A tyrosine on one of the target's helices sits in the midst of the site, offering a broad ring among acidic side chains and a short loop. The target is a virulence factor domain-containing protein from an Actinomycetes bacterium, possibly just one domain of it, and the binder is a nanobody. Every structure and binding verdict here is computed, not measured.

Target sequence: MIRWRDIPAQVIARRGRDTARRLMPESFQEAIDAAAMVAGLTGSDEYAASFRTERRPCGEDLEAEAEAAYQRLLAEWTPEVLRAAVRSGGLREGGAG

Starting nanobody: QVQLVETGGGLVQAGGSLRLSCATSGFTVSGNVAGWYRQAPGKERELVASIFSTGFTSYADSVKGRFTISRDNAKNTISLEMNSLKPDDTAVYYCNIVDRYTGEFLNWGQGTQVTVSS

Computed backbone of the complex, before any changes:
């Protein structure tokens, strides 16, 4: 998974050259922009430096793995959770890391 | 491959204006985060202005009110309109574009020289 601070941006399932990906909805990009403003990370270099890659082992079906992770993130990142993260400058409040 | 080309620099007197342009091929400016940076001799490259995926803009305090960053999706260009130029604005100006999903940025171009004489 690739995230801006704690906010998910996309899911990638990869094995060798094969990849499957899911882009989070536009509302997540709107939240990332707003969070960058709140955090004062408004330079493109500071924005870029806040991206993080989280890697986990995944199964053989890359499309199914990417879709399942995407749906879990959508369920976890409700509009309320997303809005709270914006207020914290892109950091997850009260959640498990 | 992917290329960034900065143009529009030159020599101007203090109080003058310039418009810089950044063109790219093979990488879209639409929806991505872009910025203009500058580097004076012996100094680190510093941020001048940014434009975000939603169109929000941000500026360094030293240029706020004088510079305007903009994006033209049809021409696939990023521009920096510079007004009320000061000698302290003298630098090589670079643009970059950051992928909004990965945080990867394009390589720097050669930049364009802006020289402001007093």
């Amino acid at each position: 998974m690739i995230r801006w601070r704690d906010i998910p941006a996309q899911v990638i399932a990869r094995r060798g050259r094969d990849t499957a990906r899911r882009l989070m909805p536009e509302s997540f990009q709107e939240a990332i922009d707003a969070a960058a403003m709140v955090a004062g990370l408004t330079g493109s270099d500071e924005y870029a430096a806040s991206f993080r890659t989280e890697r986990r082992p995944c199964g053989e079906d890359l499309e199914a793995e990417a879709e399942a992770a995407y749906q879990r993130l959508l369920a976890e990142w409700t509009p309320e959770v997303l809005r709270a993260a914006v207020r914290s400058g892109g950091l997850r409040e009260g959640g498990a890391g | 491959q992917v290329q960034l080309v900065e143009t529009g620099g030159g020599l101007v007197q203090a109080g003058g204006s310039l418009r810089l342009s950044c063109a790219t091929s093979g990488f879209t400016v639409s929806g991505n985060v872009a910025g203009w940076y500058r580097q004076a001799p012996g100094k680190e490259r510093e941020l001048v202005a940014s434009i975000f995926s939603t169109g929000f803009t941000s500026y360094a305090d030293s240029v706020k009110g004088r510079f305007t960053i903009s994006r033209d999706n049809a021409k696939n260009t990023i521009s920096l309109e510079m007004n009320s130029l000061k000698p302290d604005d003298t630098a090589v100006y670079y643009c970059n574009i950051v992928d909004r999903y990965t945080g990867e940025f394009l390589n720097w171009g050669q930049g364009t020289q802006v020289t402001v004489s007093s």

Numbering is sequential along each chain, not an antibody scheme. Swaps are always in the nanobody, and the residues they touch are the target's. Each variant is compared with the parent, the best design so far.

The first variant combines F52R in CDR2 with Y101S in CDR3. Phe52 rests against Asp33, Ala36, Thr42 and Tyr47, while Tyr101 lies on Leu23 and Gln29 and hydrogen-bonds through its backbone to Gln10. Predicted affinity is much lower. No reliable pose emerges, plausibly because two packing rings vanish together.

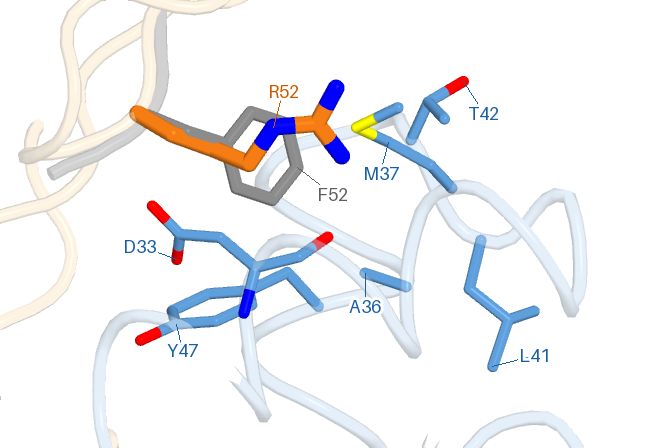
F52R, laid onto the parent's pose, near target Asp33, Thr42 and Tyr47, with the old side chain gray, the new one orange and target residues blue. Throughout, dashed lines are the polar contacts of just the one model drawn; the text counts only contacts that most of the models share.

Next come S58N and T102S. CDR2's Ser58 hydrogen-bonds to Thr42, and CDR3's Thr102 leans on Ile2. The pair is predicted to be helpful and becomes the parent. Asn58 packs against Thr42, and Ser102 merely grazes Ile2, Gln10 and Phe51. These contacts do not explain the gain.

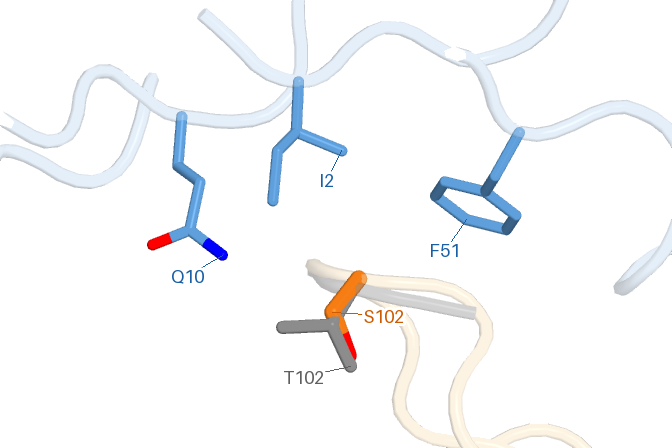
T102S with target Ile2, Gln10 and Phe51.

A34L and R100H alter a CDR1 alanine that brushes Ser44 and a CDR3 arginine that forms a salt bridge with Glu26 and holds Gln29. The variant underperforms badly in silico. Leu34 adds no contact. His100 touches Gln29 and Ile32 and hydrogen-bonds to Tyr47, but loses the salt bridge and the backbone bond to Gln29, a likely cost.

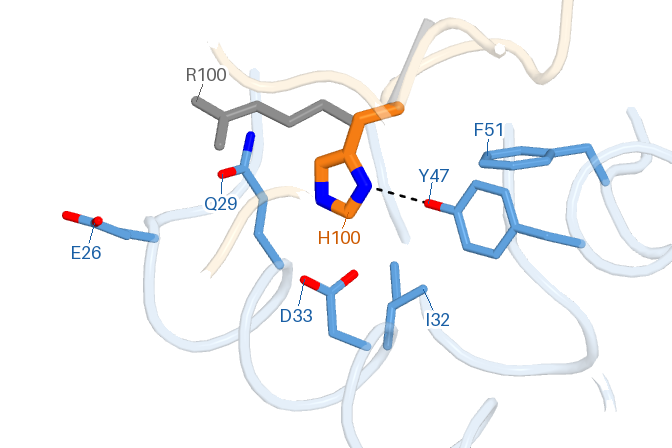
R100H with target Glu26, Gln29, Ile32 and Tyr47.

A34L returns with Y101F, which takes the hydroxyl off the ring lying on Leu23 and Gln29. Predicted affinity is lower. Both positions keep their contacts, so the cause is unclear, though leucine may crowd the nanobody's own core.

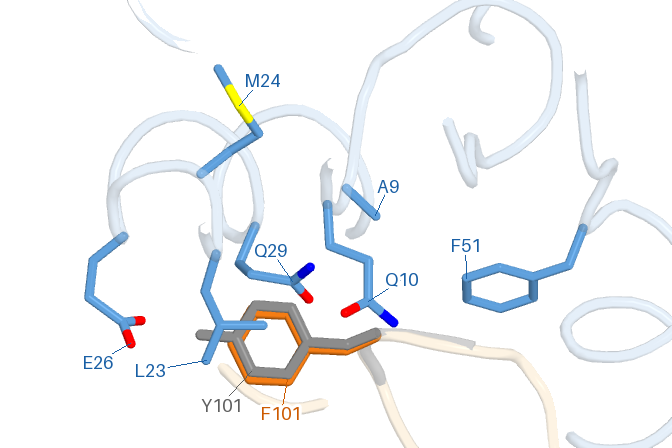
Y101F with target Gln10, Leu23 and Gln29.

Y101F is then paired with G103S, at a CDR3 glycine that skims Ala48 and Phe51. This is predicted to be very harmful. The model cannot place the nanobody confidently. Glycine permits backbone angles that other residues resist, and the loop may need them.

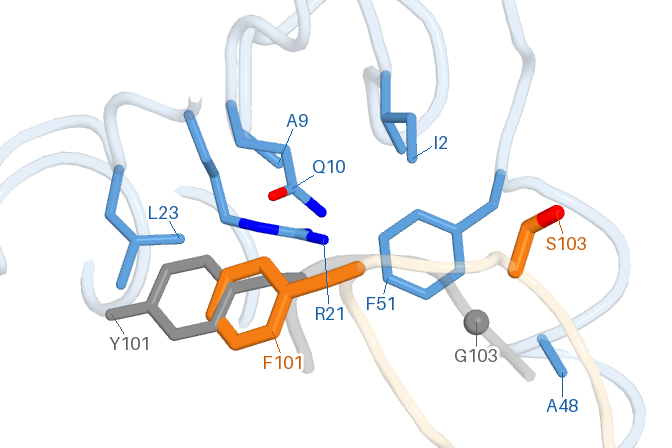
Y101F and G103S with target Gln10, Leu23, Ala48 and Phe51.

T54V and Y101A act on CDR2's Thr54, which touches Glu30 and hydrogen-bonds to Asp33 by side chain and backbone, and on the ring over Leu23. Predicted affinity is far lower. Val54 lacks the hydroxyl for Asp33, Ala101 keeps only its backbone bond to Gln10, and neighboring Arg100 loses its bond to Gln29. Either swap could be responsible.

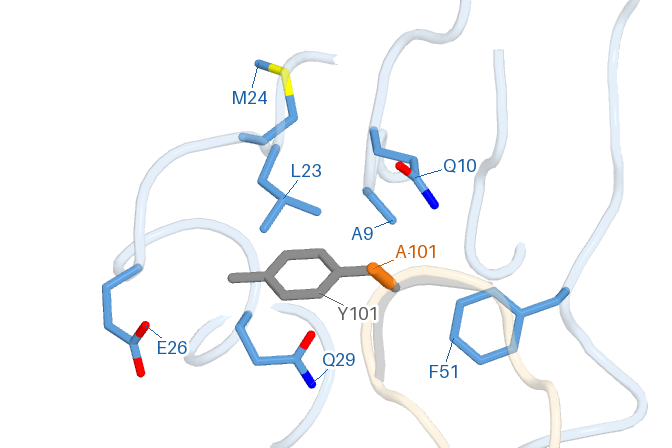
Y101A with target Gln10, Leu23 and Gln29.

F52L and S102L put leucines in place of Phe52, whose patch in this parent includes Met37, and the lightly engaged Ser102. In silico, the variant underperforms by a wide margin. Leu52 retains Asp33 and Met37 but leaves Ala36, Thr42 and Tyr47, and Leu102 gains nothing. Several CDR3 contacts also go. A branched side chain probably cannot cover the patch as a flat ring does.

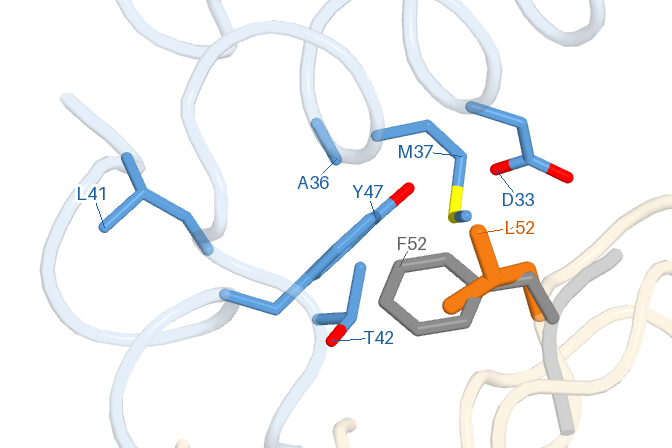
F52L with target Asp33, Ala36, Met37, Thr42 and Tyr47.

F56R and D99A replace a CDR2 ring resting on Met37 and a CDR3 aspartate at the fringe of Tyr47 and Phe51. They are predicted to be harmful. Arg56 gains a salt bridge to Glu30 but leaves Met37, while the nanobody's Arg100 and Tyr101 loosen their hold on Gln29. Perhaps Asp99 helps shape that loop.

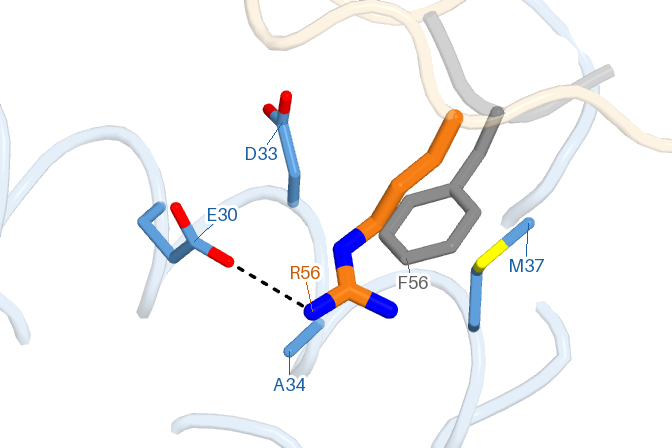
F56R with target Glu30, Asp33, Ala34 and Met37.

R100K and F105W change the partner of Glu26 and a CDR3 ring that sits on Ala48. Predicted affinity is much lower. Lys100 keeps Gln29 but, despite its charge, makes no salt bridge. Trp105 spreads onto Ser44 and Asp45, and framework Tyr37 loses its bonds to their backbone. Shorter reach at 100 or crowding at 105 could account for this.

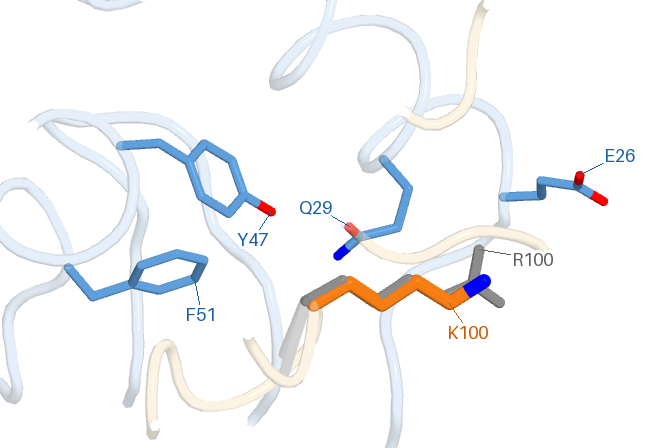
R100K with target Glu26, Gln29 and Tyr47.

Y101L and G103L replace the ring on Leu23 and the glycine near Ala48 and Phe51. The pair is predicted to be severely harmful. No dependable pose results, again consistent with a loop that needs its ring, its glycine or both.

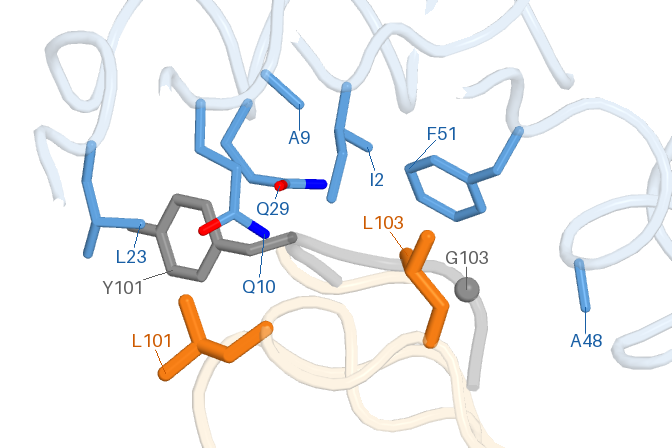
Y101L and G103L with target Leu23, Gln29, Ala48 and Phe51.

T54S and F105V trim the threonine bonded to Asp33 and the phenylalanine on Ala48. This variant outperforms the parent in silico, and both swaps carry forward. Ser54 keeps both bonds to Asp33, and Val105 hardly reaches Ala48. The target's Asp45 trades a hydrogen bond with framework Tyr37 for one with CDR3's Asn96. Less bulk may let this region settle closer.

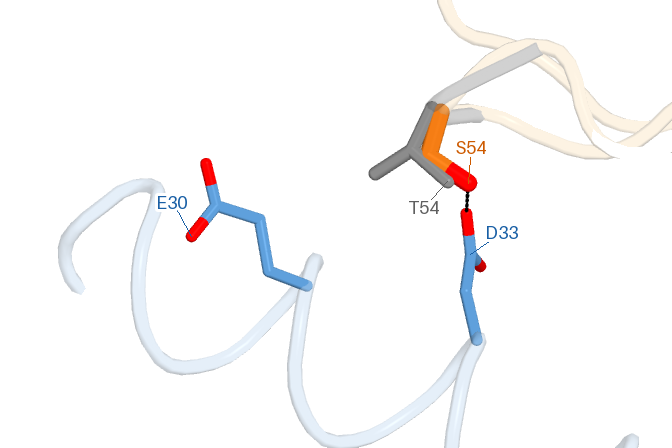
T54S with target Glu30 and Asp33.

G35Q and S102Y enlarge a CDR1 glycine just touching Ser44 and the serine beside Ile2, Gln10 and Phe51. Predicted affinity is far lower. The pose becomes uncertain, suggesting that at least one position lacks room.

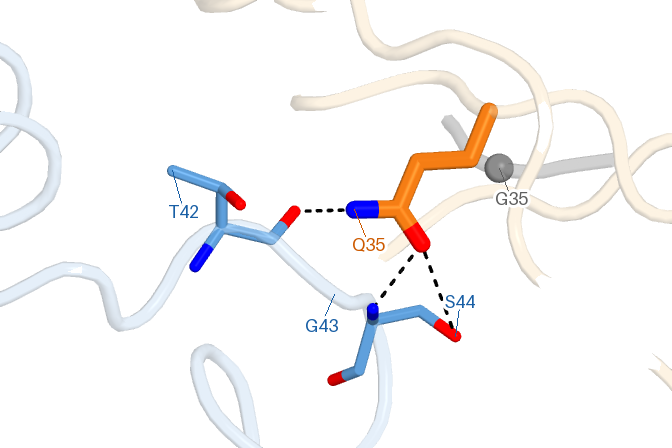
G35Q with target Thr42, Gly43 and Ser44.

F52H and V98K flank the target's Tyr47, which both Phe52 and CDR3's Val98 touch. Val98 also meets Ser44 and Ala48. The variant underperforms heavily in silico. It has no trustworthy pose, perhaps because burying polar or charged groups here costs them their water.

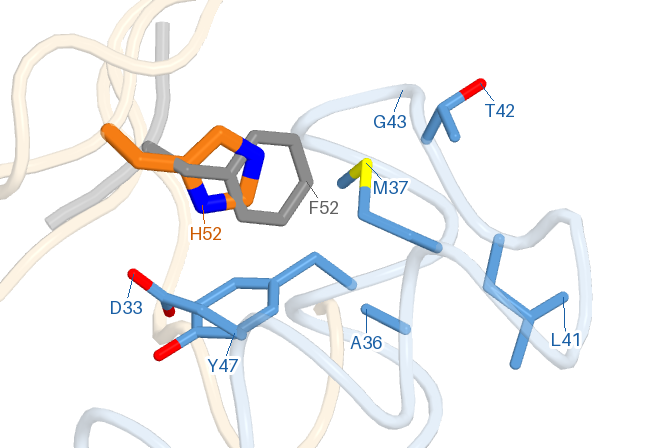
F52H, laid onto the parent's pose, near target Asp33, Met37, Thr42 and Tyr47.

F52Y adds a hydroxyl to that same ring, while N96H replaces the asparagine bonded to Ser44 and Asp45. Together they are predicted to be very harmful. Tyr52 loses Met37 and Thr42, and His96 touches both partners but bonds only to Ser44. Either snug spot may reject extra bulk.

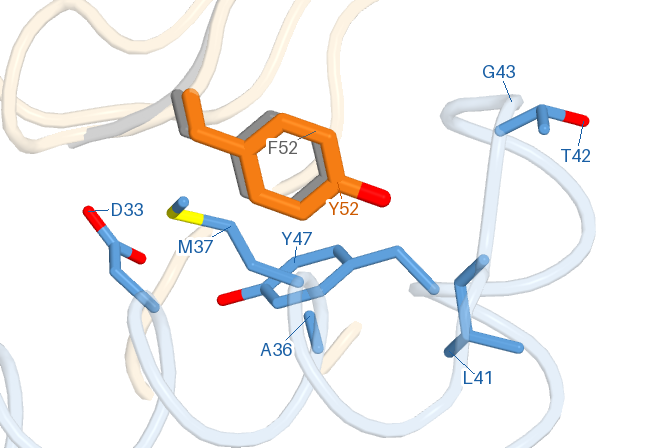
F52Y with target Asp33, Ala36, Met37, Thr42 and Tyr47.

F52Q and Y101Q put amides where rings cover Tyr47 and Leu23. Predicted affinity is much lower. Gln52 touches only Thr42, bonding to its backbone, and Gln101 keeps Gln10 and Leu23 but loses Gln29. A new hydrogen bond apparently cannot repay the lost packing.

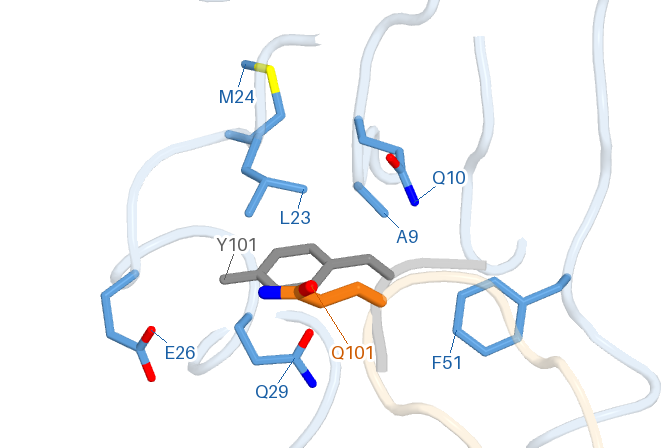
Y101Q with target Gln10, Leu23 and Gln29.

G31K and Y101W change a CDR1 glycine with no lasting target contact and the tyrosine on Leu23 and Gln29. Predicted affinity is higher, making this the parent. Trp101 keeps the same partners, and Lys31 just reaches Glu26. A broader ring or a positive charge near an acidic surface could supply the gain.

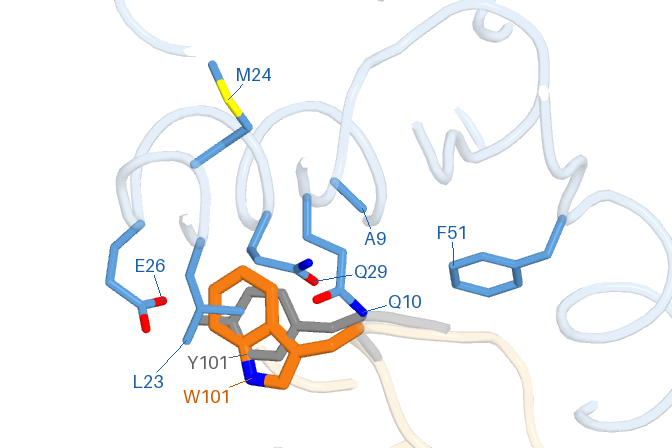
Y101W with target Gln10, Leu23 and Gln29.

V98N and W101F alter the valine against Ser44, Tyr47 and Ala48 and the tryptophan on Leu23 and Gln29. The variant underperforms sharply in silico. No firm pose is found. Phenylalanine at 101 has held a pose before, which casts suspicion on polar Asn98 without isolating it.

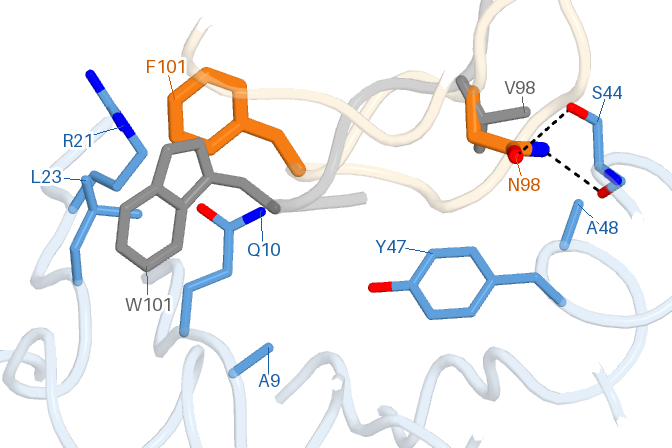
V98N and W101F with target Gln10, Leu23, Ser44, Tyr47 and Ala48.

The best design carries G31K, T54S, S58N, Y101W, T102S and F105V, and its predicted affinity is far higher than the start's, with a confidently modelled interface.

Final nanobody: QVQLVETGGGLVQAGGSLRLSCATSGFTVSKNVAGWYRQAPGKERELVASIFSSGFTNYADSVKGRFTISRDNAKNTISLEMNSLKPDDTAVYYCNIVDRWSGEVLNWGQGTQVTVSS

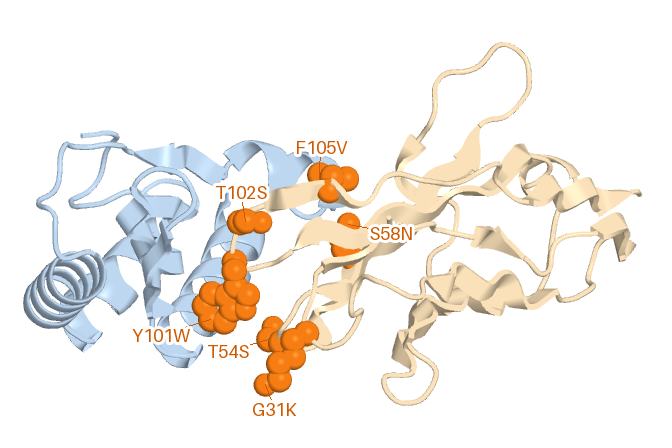
The final complex, target pale blue and nanobody pale orange, with side chains that differ from the start as orange spheres.

Because the swaps come in pairs, lessons about single positions are inferences. The predictions favor nonpolar packing around the target's Tyr47, supplied by the nanobody's Phe52, Val33 and Val98, with Phe56 covering Met37. They favor a large aromatic at 101 over Leu23 and Gln29, with tryptophan in the best design, and arginine at 100 to reach Glu26. The target's Asp33 suits a small hydroxyl side chain at 54, while its Ser44 and Asp45 take hydrogen bonds from the nanobody's Tyr37 and Asn96.

The predictions also favor keeping nanobody positions 34, 35, 102 and 105 small and retaining Gly103. They argue against replacing Phe52, even with tyrosine, putting polar groups at 98, losing the ring at 101, or substituting lysine or histidine for Arg100.